The target was a DNA-binding protein from Arcobacteraceae, or possibly one domain of it: MSLVDISSINLIPKLVDEIKSLKSEVLELKQQLKPNYDLSKRAGVMKYLNISDSTVAKYIKEGTFKQGYHYYRELKGSKSIIRFVSGAIEEFKNQRMRK

The starting binder was an antibody Fv: VH: QVQLVQSGAEVKKPGSSVKVSCKASGGTLSNYAVGWVRQAPGQGLEWVGSVLPIDGDTNYARKFQGRVTITADKSSNIAYMELTSLRFEDTAVYYCARAKKAFEDPSGKFFIIGMGVWGQGTTVTVSS VL: QSALTQPPSASGSPGQSVTISCTGTYNDIGGYYFVSWYQQHAGKVPKLMIFEANKRPSGVPDRFSGSKSGNTASLTVSGLQAEDEADYYCSSVDRSLRSQVFGGGTKLTVL

Structure prediction before any mutation:
Amino acid sequence: MSLVDISSINLIPKLVDEIKSLKSEVLELKQQLKPNYDLSKRAGVMKYLNISDSTVAKYIKEGTFKQGYHYYRELKGSKSIIRFVSGAIEEFKNQRMRK
Amino acid sequence: QVQLVQSGAEVKKPGSSVKVSCKASGGTLSNYAVGWVRQAPGQGLEWVGSVLPIDGDTNYARKFQGRVTITADKSSNIAYMELTSLRFEDTAVYYCARAKKAFEDPSGKFFIIGMGVWGQGTTVTVSS
Amino acid sequence: QSALTQPPSASGSPGQSVTISCTGTYNDIGGYYFVSWYQQHAGKVPKLMIFEANKRPSGVPDRFSGSKSGNTASLTVSGLQAEDEADYYCSSVDRSLRSQVFGGGTKLTVL
């Protein structure tokens, strides 16, 4: 009788660890379900960072977004277009969230 | 699918020149950067230079500046790499590759983001 | 001498994950998101596995993934298979040299 009760008490730390692991996995799955904005494009960057078009223009003008890092001129035949770098934009959001 | 077919193997003496061709079929070169990469026996990959066939603009590795000329004929879908004043250490397999993407830096110089399609390679042997 | 530093070798057993590092400086890895990874089987031509640090071309299995943090880029091969045994090269753009650069290569052995 009491030996079964003692064994159950010893399982509490393992159950706590499993709950923590499950919470971590649930959080990870919730992150995967968030909308997947196209961060290569200005509109996707605006939605992902929750900023206006004029703020994107400001960040480019003042160097907050750096050419060659956050955005670049992609060469497509004889013309070039502005593309954003998804990894750099994600990094930018995370740094902003830390502060 | 685009394929890149390179000219055949070459054996050259020191001090001479070699010109390797790279012909695209099943697709075009004119809208893409073309890079040239070499690999000496048992060694890693080394960038030689690149060209934009649309306008003939080039970017050469500093090591080859003055000895390499890279050109493209967009109408025939052929790129060329010519290396002069050959040395024993130029013995390598020379690859052409069509870029996945390219970008332009603020000064207007272009660079490759990923070499997506590769030619079969051209062995150049420099021996006396 | 390569501009980017890779370990000369790496190994793993089938089903495991292996990560290959590519270390540079601010001038190449840290200041650009333009890392590429190439796979080369013995006697074969290189094949693009990753571009733009973490993007896979069509036809590359999703068990190949790329990332970067600071001056280091990483290629991770999960669910390791025998056919993954090859040499792996990283490549980037160097802002100071204004050129393409390669790592020295990593021979991946599947045990």
């Amino acid at each position: 009788m009491s030996l079964v009760d003692i064994s159950s008490i010893n399982l509490i730390p393992k159950l706590v660890d499993e709950i923590k692991s499950l919470k971590s996995e649930v959080l990870e799955l919730k992150q995967q379900l968030k909308p997947n904005y196209d961060l290569s494009k200005r509109a996707g960057v605006m939605k992902y960072l929750n900023i206006s078009d004029s703020t994107v223009a400001k960040y480019i003008k003042e160097g907050t977004f750096k050419q060659g890092y956050h955005y670049y001129r992609e060469l497509k035949g004889s013309k070039s277009i502005i593309r954003f770098v998804s990894g750099a934009i994600e990094e930018f959001k995370n740094q902003r969230m830390r502060k | 699918q685009v394929q890149l077919v390179q000219s055949g193997a070459e054996v050259k003496k020191p001090g001479s020149s070699v010109k390797v061709s790279c012909k695209a079929s099943g697709g075009t070169l004119s809208n893409y950067a073309v890079g040239w990469v070499r690999q000496a026996p048992g060694q890693g990959l080394e960038w030689v230079g690149s060209v934009l066939p649309i306008d003939g603009d080039t970017n050469y590795a500093r090591k080859f500046q003055g000895r390499v000329t890279i050109t493209a004929d967009k109408s025939s879908n052929i790129a060329y790499m010519e290396l002069t004043s050959l040395r024993f250490e130029d013995t390598a397999v020379y690859y052409c590759a069509r870029a996945k993407k390219a970008f332009e830096d603020p000064s207007g110089k272009f660079f490759i983001i990923g070499m997506g399609v590769w030619g079969q390679g051209t062995t150049v042997t420099v021996s006396s | 001498q390569s501009a980017l530093t890779q370990p000369p070798s790496a190994s793993g057993s089938p089903g495991q994950s292996v990560t290959i590092s590519c270390t540079g400086t601010y001038n190449d890895i840290g200041g650009y998101y333009f890392v590429s990874w190439y796979q080369q089987h013995a006697g074969k031509v290189p094949k693009l596995m990753i571009f733009e640090a973490n993007k896979r071309p069509s036809g590359v299995p999703d068990r190949f993934s790329g990332s970067k943090s600071g001056n280091t880029a990483s290629l991770t091969v999960s669910g390791l298979q025998a056919e993954d045994e090859a040499d792996y090269y990283c490549s980037s753009v160097d802002r100071s040299l204004r050129s393409q650069v390669f790592g020295g290569g990593t021979k991946l052995t599947v045990l």

The site ran from a loop at Gln67–Tyr69 along a strand at Tyr72–Lys76 to Gly77 and Ser78, and included a largely helical patch at Val85–Glu91. Binder residues are marked HC (heavy chain) or LC (light chain) and numbered sequentially along each chain; unmarked residues belong to the target. No design was made or assayed, so all structures and outcomes are predictions.

Round 1 combined HC L52D, HC K101Q, LC Y33K and LC F34N. HC Leu52 had contacted Leu75, and HC Lys101 had contacted Glu74. LC Tyr33 lay against Tyr69, Val85, Gly87 and Ala88 and hydrogen-bonded to the Gly87 backbone, while LC Phe34 met Gly68 and Tyr72. The calculation strongly disfavored the variant. It could not be placed reliably, perhaps because polar groups had replaced so much hydrophobic surface.

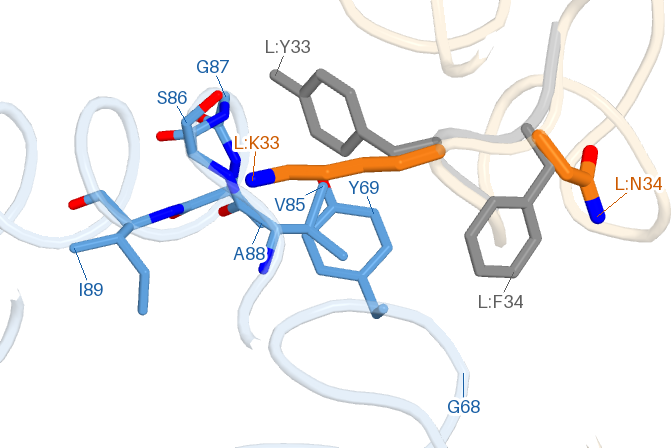
LC Y33K and LC F34N overlaid on the earlier pose near Gly68, Tyr69 and Val85–Ile89, with old side chains gray, new ones orange and target residues blue. Only one of the repeated predictions is pictured each time, with dashes for its possible hydrogen bonds; a bond that most other predictions lack is treated as absent in the text.

Round 2 tried HC F103Y in CDR-H3, where the phenylalanine rested on Tyr72. It ranked worse. The tyrosine kept that contact, leaving the penalty unexplained, although partly burying a hydroxyl can be costly.

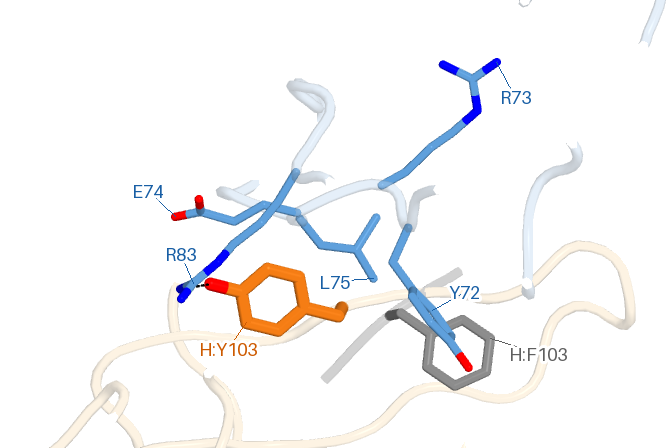
HC F103Y beside Tyr72–Leu75 and Arg83.

Round 3 introduced LC G30N, Y32A, Y33W and N54H. Next to LC Tyr33, LC Tyr32 had covered Gly68, while LC Gly30 and LC Asn54 grazed Tyr69 and Ser86, respectively. The result was a poorer predicted binder. LC Trp33 preserved the packing but lacked the Gly87 hydrogen bond, and LC Ala32 scarcely reached the loop. These losses may have outweighed a new bond from LC His54 to Ser86.

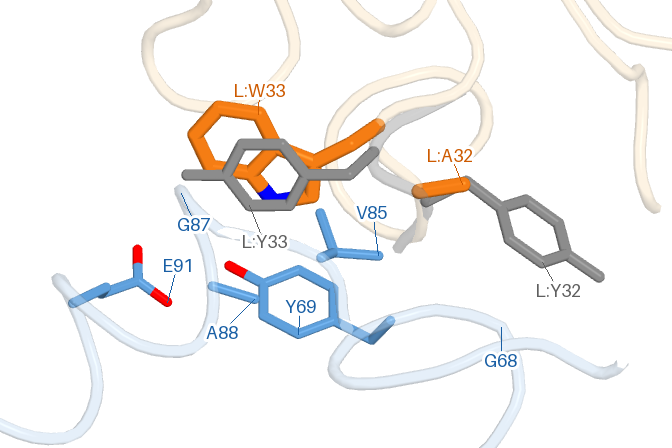
LC Y33W and LC Y32A near Gly68, Tyr69, Val85 and Gly87.

In round 4, HC A102G removed a methyl group that touched Leu75. The ranking hardly moved. Both this position and HC Leu52 stopped packing against Leu75, but HC Gly102 kept the backbone hydrogen bond to it, suggesting that the main chain mattered more.

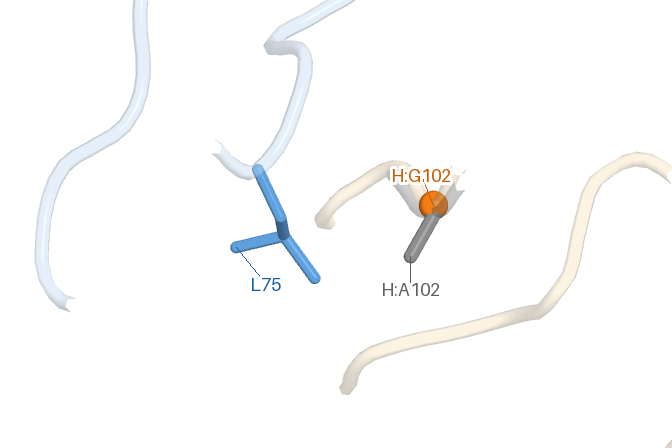
HC A102G beside Leu75, with the old binder overlaid on the new pose.

Round 5 made LC Y33M alone, replacing the ring that spanned Tyr69 and the helical patch. This was computed to be unfavorable. Methionine only brushed Gly68, so a flexible hydrophobic chain apparently could not stand in for the broad ring and its hydrogen bond.

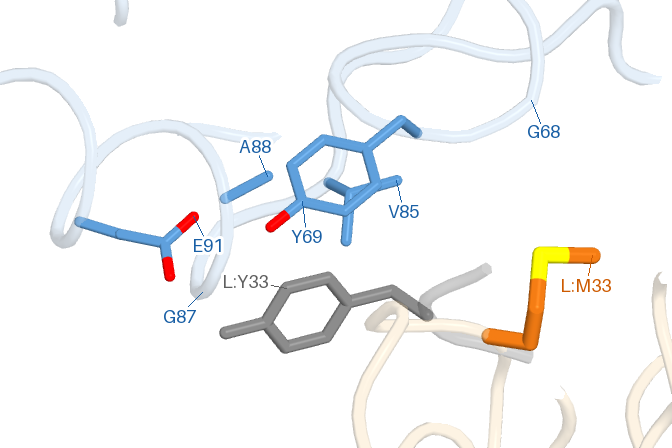
LC Y33M near Gly68, Tyr69, Val85, Gly87 and Ala88.

Round 6 joined HC N31D and K100L with LC V93P and R95Y. Of the original residues, only HC Asn31 had a steady partner, Gly77. The calculation was indifferent, and the starting sequence remained the working design. HC Asp31 added Lys76 packing and a backbone bond to Gly77, and HC Glu104 settled against Arg73. Reduced packing on Leu75 and loss of the LC Tyr33 bond to Gly87 may have offset these gains.

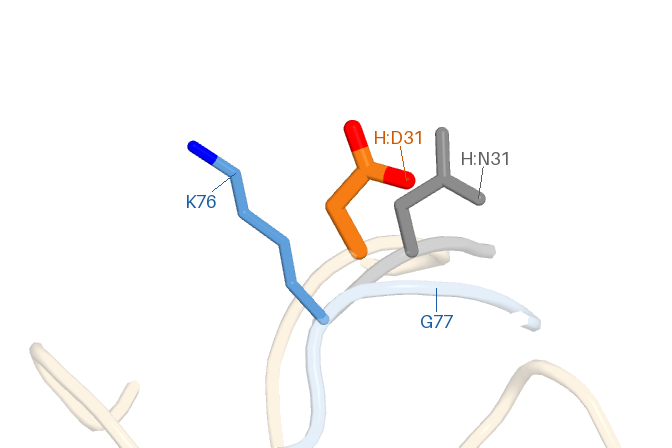
HC N31D beside Lys76 and Gly77.

Round 7 tested LC F34M, at the ring touching Gly68 and Tyr72. It ranked about the same. Methionine retained only Tyr72, while HC Glu104 gained packing on Arg73. Aromaticity seemed less important here than at LC Tyr33.

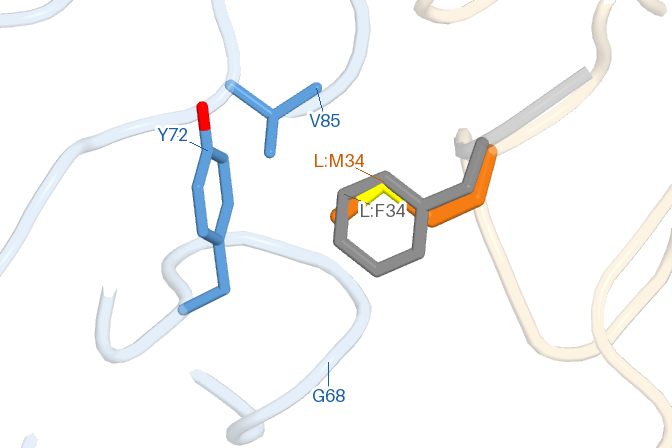
LC F34M near Gly68, Tyr72 and Val85.

Round 8 brought together HC N31D, HC I54S and LC Q100E. HC Asn31 had touched Gly77, HC Ile54 had touched Ser78, and LC Gln100 had no lasting contact. The calculation favored the set, which became the working design. In CDR-H2, HC Ser54 sat against Gly77 and hydrogen-bonded to its backbone, whereas HC Asp31 made only glancing contact. HC Lys101 left Glu74, and LC Glu52 lost a bond to Tyr72. A small hydroxyl plausibly suited the accessible backbone of a glycine, though its contribution was not isolated.

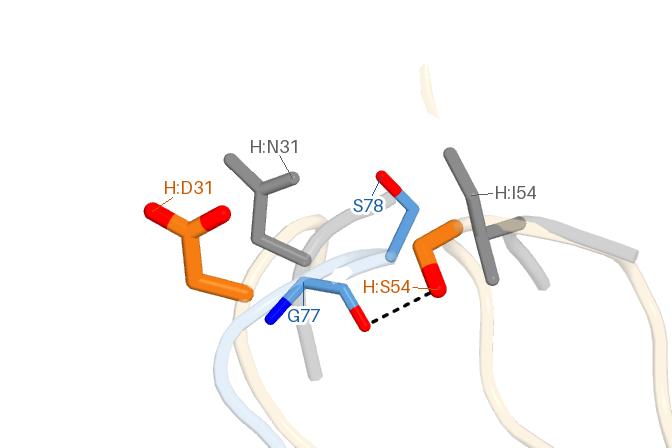
HC I54S and HC N31D beside Gly77 and Ser78.

Round 9 placed LC G31R in CDR-L1, where glycine had skimmed Gly68 and Tyr69. This gave a better predicted binder and was carried forward. The arginine hydrogen-bonded to the Gln67 backbone, LC Tyr33 gained a backbone bond to Gly68, and HC Glu104 packed against Arg73, although HC Leu52 left Leu75. A long hydrogen-bond donor probably helped secure the target loop.

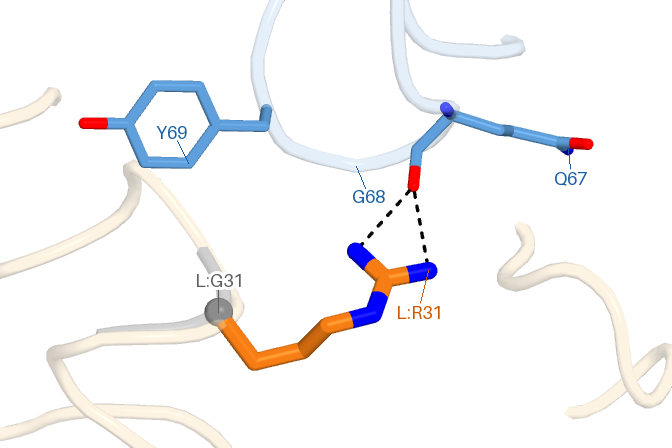
LC G31R beside Gln67, Gly68 and Tyr69.

Round 10 examined HC D105L, at an aspartate only marginally in contact with Gln67. It ranked far worse. Leucine gained little contact, while HC Glu104 lost its packing and salt bridge with Arg73 and LC Arg31 lost its Gln67 bond. The aspartate may have been positioning these neighbors.

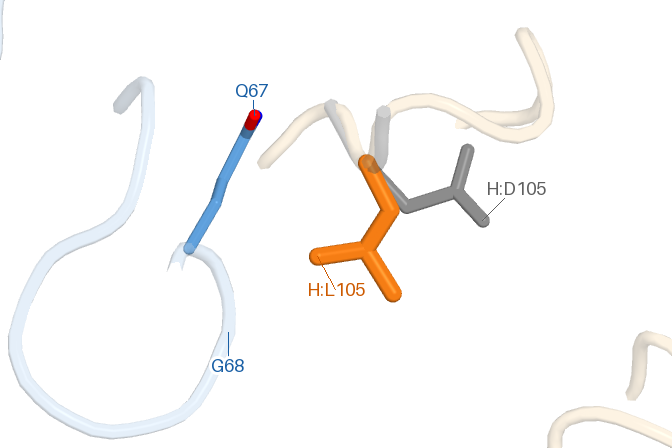
HC D105L near Gln67 and Gly68.

Round 11 combined HC S54P, A102L and F103G with LC R31L. In that order, the old residues had engaged Gly77, Leu75, Tyr72 and Gln67. The combination was computed to be highly unfavorable. The binder shifted, the hydrogen bonds at these positions vanished, and HC Gly103 offered Tyr72 no ring. New packing between HC Leu102 and Leu75 seemingly could not compensate.

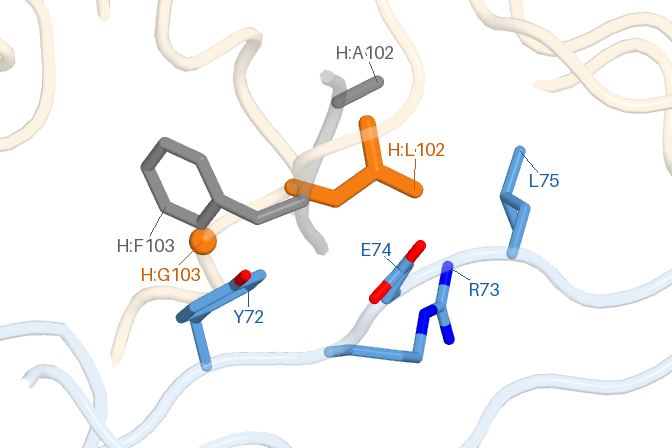
HC A102L and HC F103G along Tyr72–Leu75.

Round 12 made HC D55S with LC K55R, V93P and R95Y. LC Lys55 had lightly touched Ser86, and the others lacked steady contacts. The variant ranked better and became the working design. The contacts did not explain this: the new residues added none, LC Arg31 lost its Gln67 bond, and HC Asp31 lost packing on Gly77. An effect on loop conformation was one possibility.

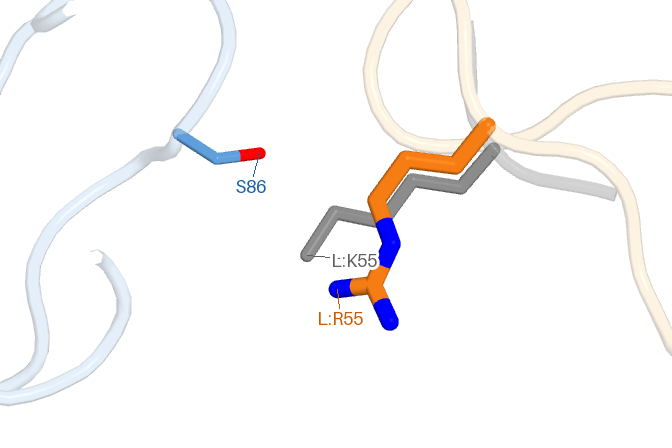
LC K55R near Ser86.

Round 13 tried HC K101I, HC P106V and the reversion LC R31G. HC Lys101 had by then formed a hydrogen bond to Tyr72, HC Pro106 rested on Gln67, and LC Arg31 grazed Gly68 and Tyr69. The calculation disfavored these substitutions. HC Ile101 and HC Val106 packed against the same partners, but isoleucine could not supply the hydrogen bond. HC Ile113 also left Tyr72 and LC Tyr33 lost its Gly87 bond, so the cost may have been shared.

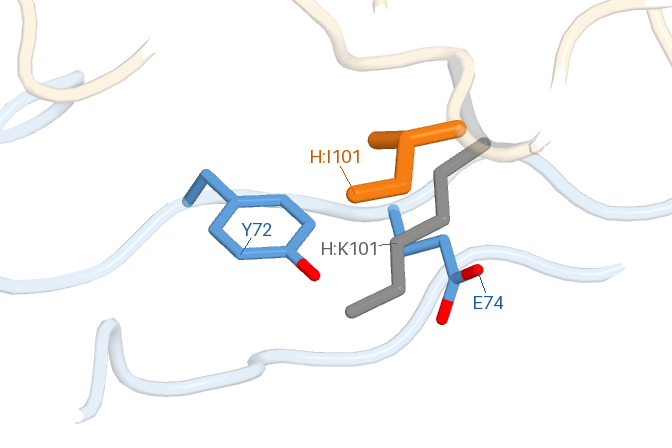
HC K101I beside Tyr72 and Glu74.

Round 14 introduced HC D31N, HC S54E and LC R55K. HC Asp31 and HC Ser54 had both bonded to the Gly77 backbone, while LC Arg55 just reached Ser86. Predicted binding was essentially unchanged, and the working design was kept. Both Gly77 bonds disappeared, perhaps balanced by HC Glu54 lying against Gly77 and Ser78 and by LC Lys55 bonding to Ser86.

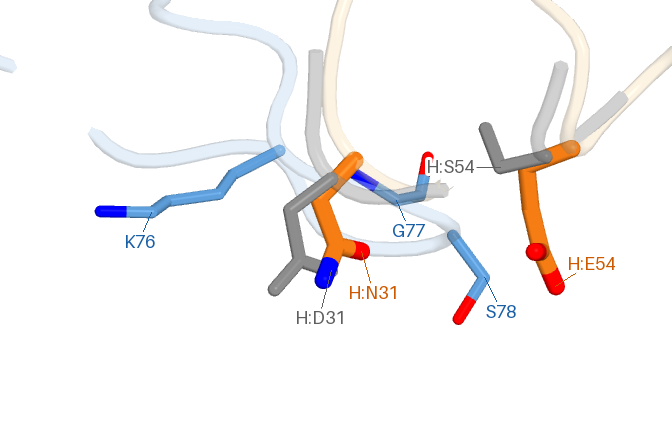
HC D31N and HC S54E near Lys76, Gly77 and Ser78.

Round 15 paired HC P106L with LC G30S and E52G. HC Pro106 had contacted Gln67, while LC Gly30 brushed Tyr69 and LC Glu52 brushed Tyr72 and Val85. This was a poorer predicted binder. HC Leu106 still met Gln67, but LC Gly52 made no steady contact and the LC Tyr33 bond to Gly87 was lost. As in round 13, removing the proline may have loosened CDR-H3.

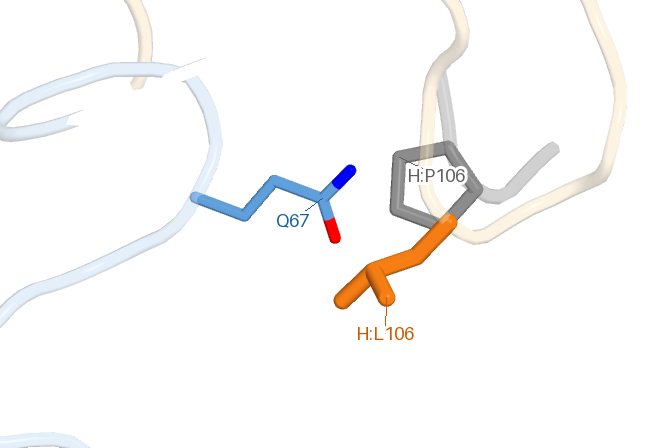
HC P106L beside Gln67.

The best design overall came from round 12: VH: QVQLVQSGAEVKKPGSSVKVSCKASGGTLSDYAVGWVRQAPGQGLEWVGSVLPSSGDTNYARKFQGRVTITADKSSNIAYMELTSLRFEDTAVYYCARAKKAFEDPSGKFFIIGMGVWGQGTTVTVSS VL: QSALTQPPSASGSPGQSVTISCTGTYNDIGRYYFVSWYQQHAGKVPKLMIFEANRRPSGVPDRFSGSKSGNTASLTVSGLQAEDEADYYCSSPDYSLRSEVFGGGTKLTVL

It carried HC N31D, I54S and D55S with LC G31R, K55R, V93P, R95Y and Q100E. It ranked far better than the start, and its interface was predicted with moderate confidence.

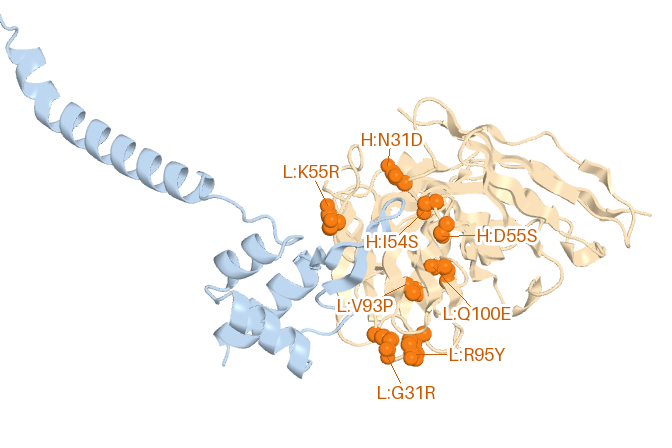
The final complex, with the target pale blue, the binder pale orange and side chains that differ from the start as orange spheres.

Against this target, the predictions favor a CDR-H3 that pairs with the strand, using the backbones of HC Ala102 and HC Glu104 to bond to Leu75 and Arg73. They favor hydrophobic side chains around Tyr72: phenylalanine rather than tyrosine at HC 103, and phenylalanine or methionine at LC 34, alongside HC Ile113. Tyrosine at LC 33 spans Tyr69 and the helical patch, and arginine is preferred to glycine at LC 31. Polar residues facing Gly77, HC Lys101 and HC Pro106 have weaker support, drawn only from combined substitutions. The changes to avoid are stripping the rings from HC Phe103 or LC Tyr33, making several hydrophobic contacts polar at once, and putting a hydrophobic residue such as leucine in place of HC Asp105, however little that aspartate touches the target.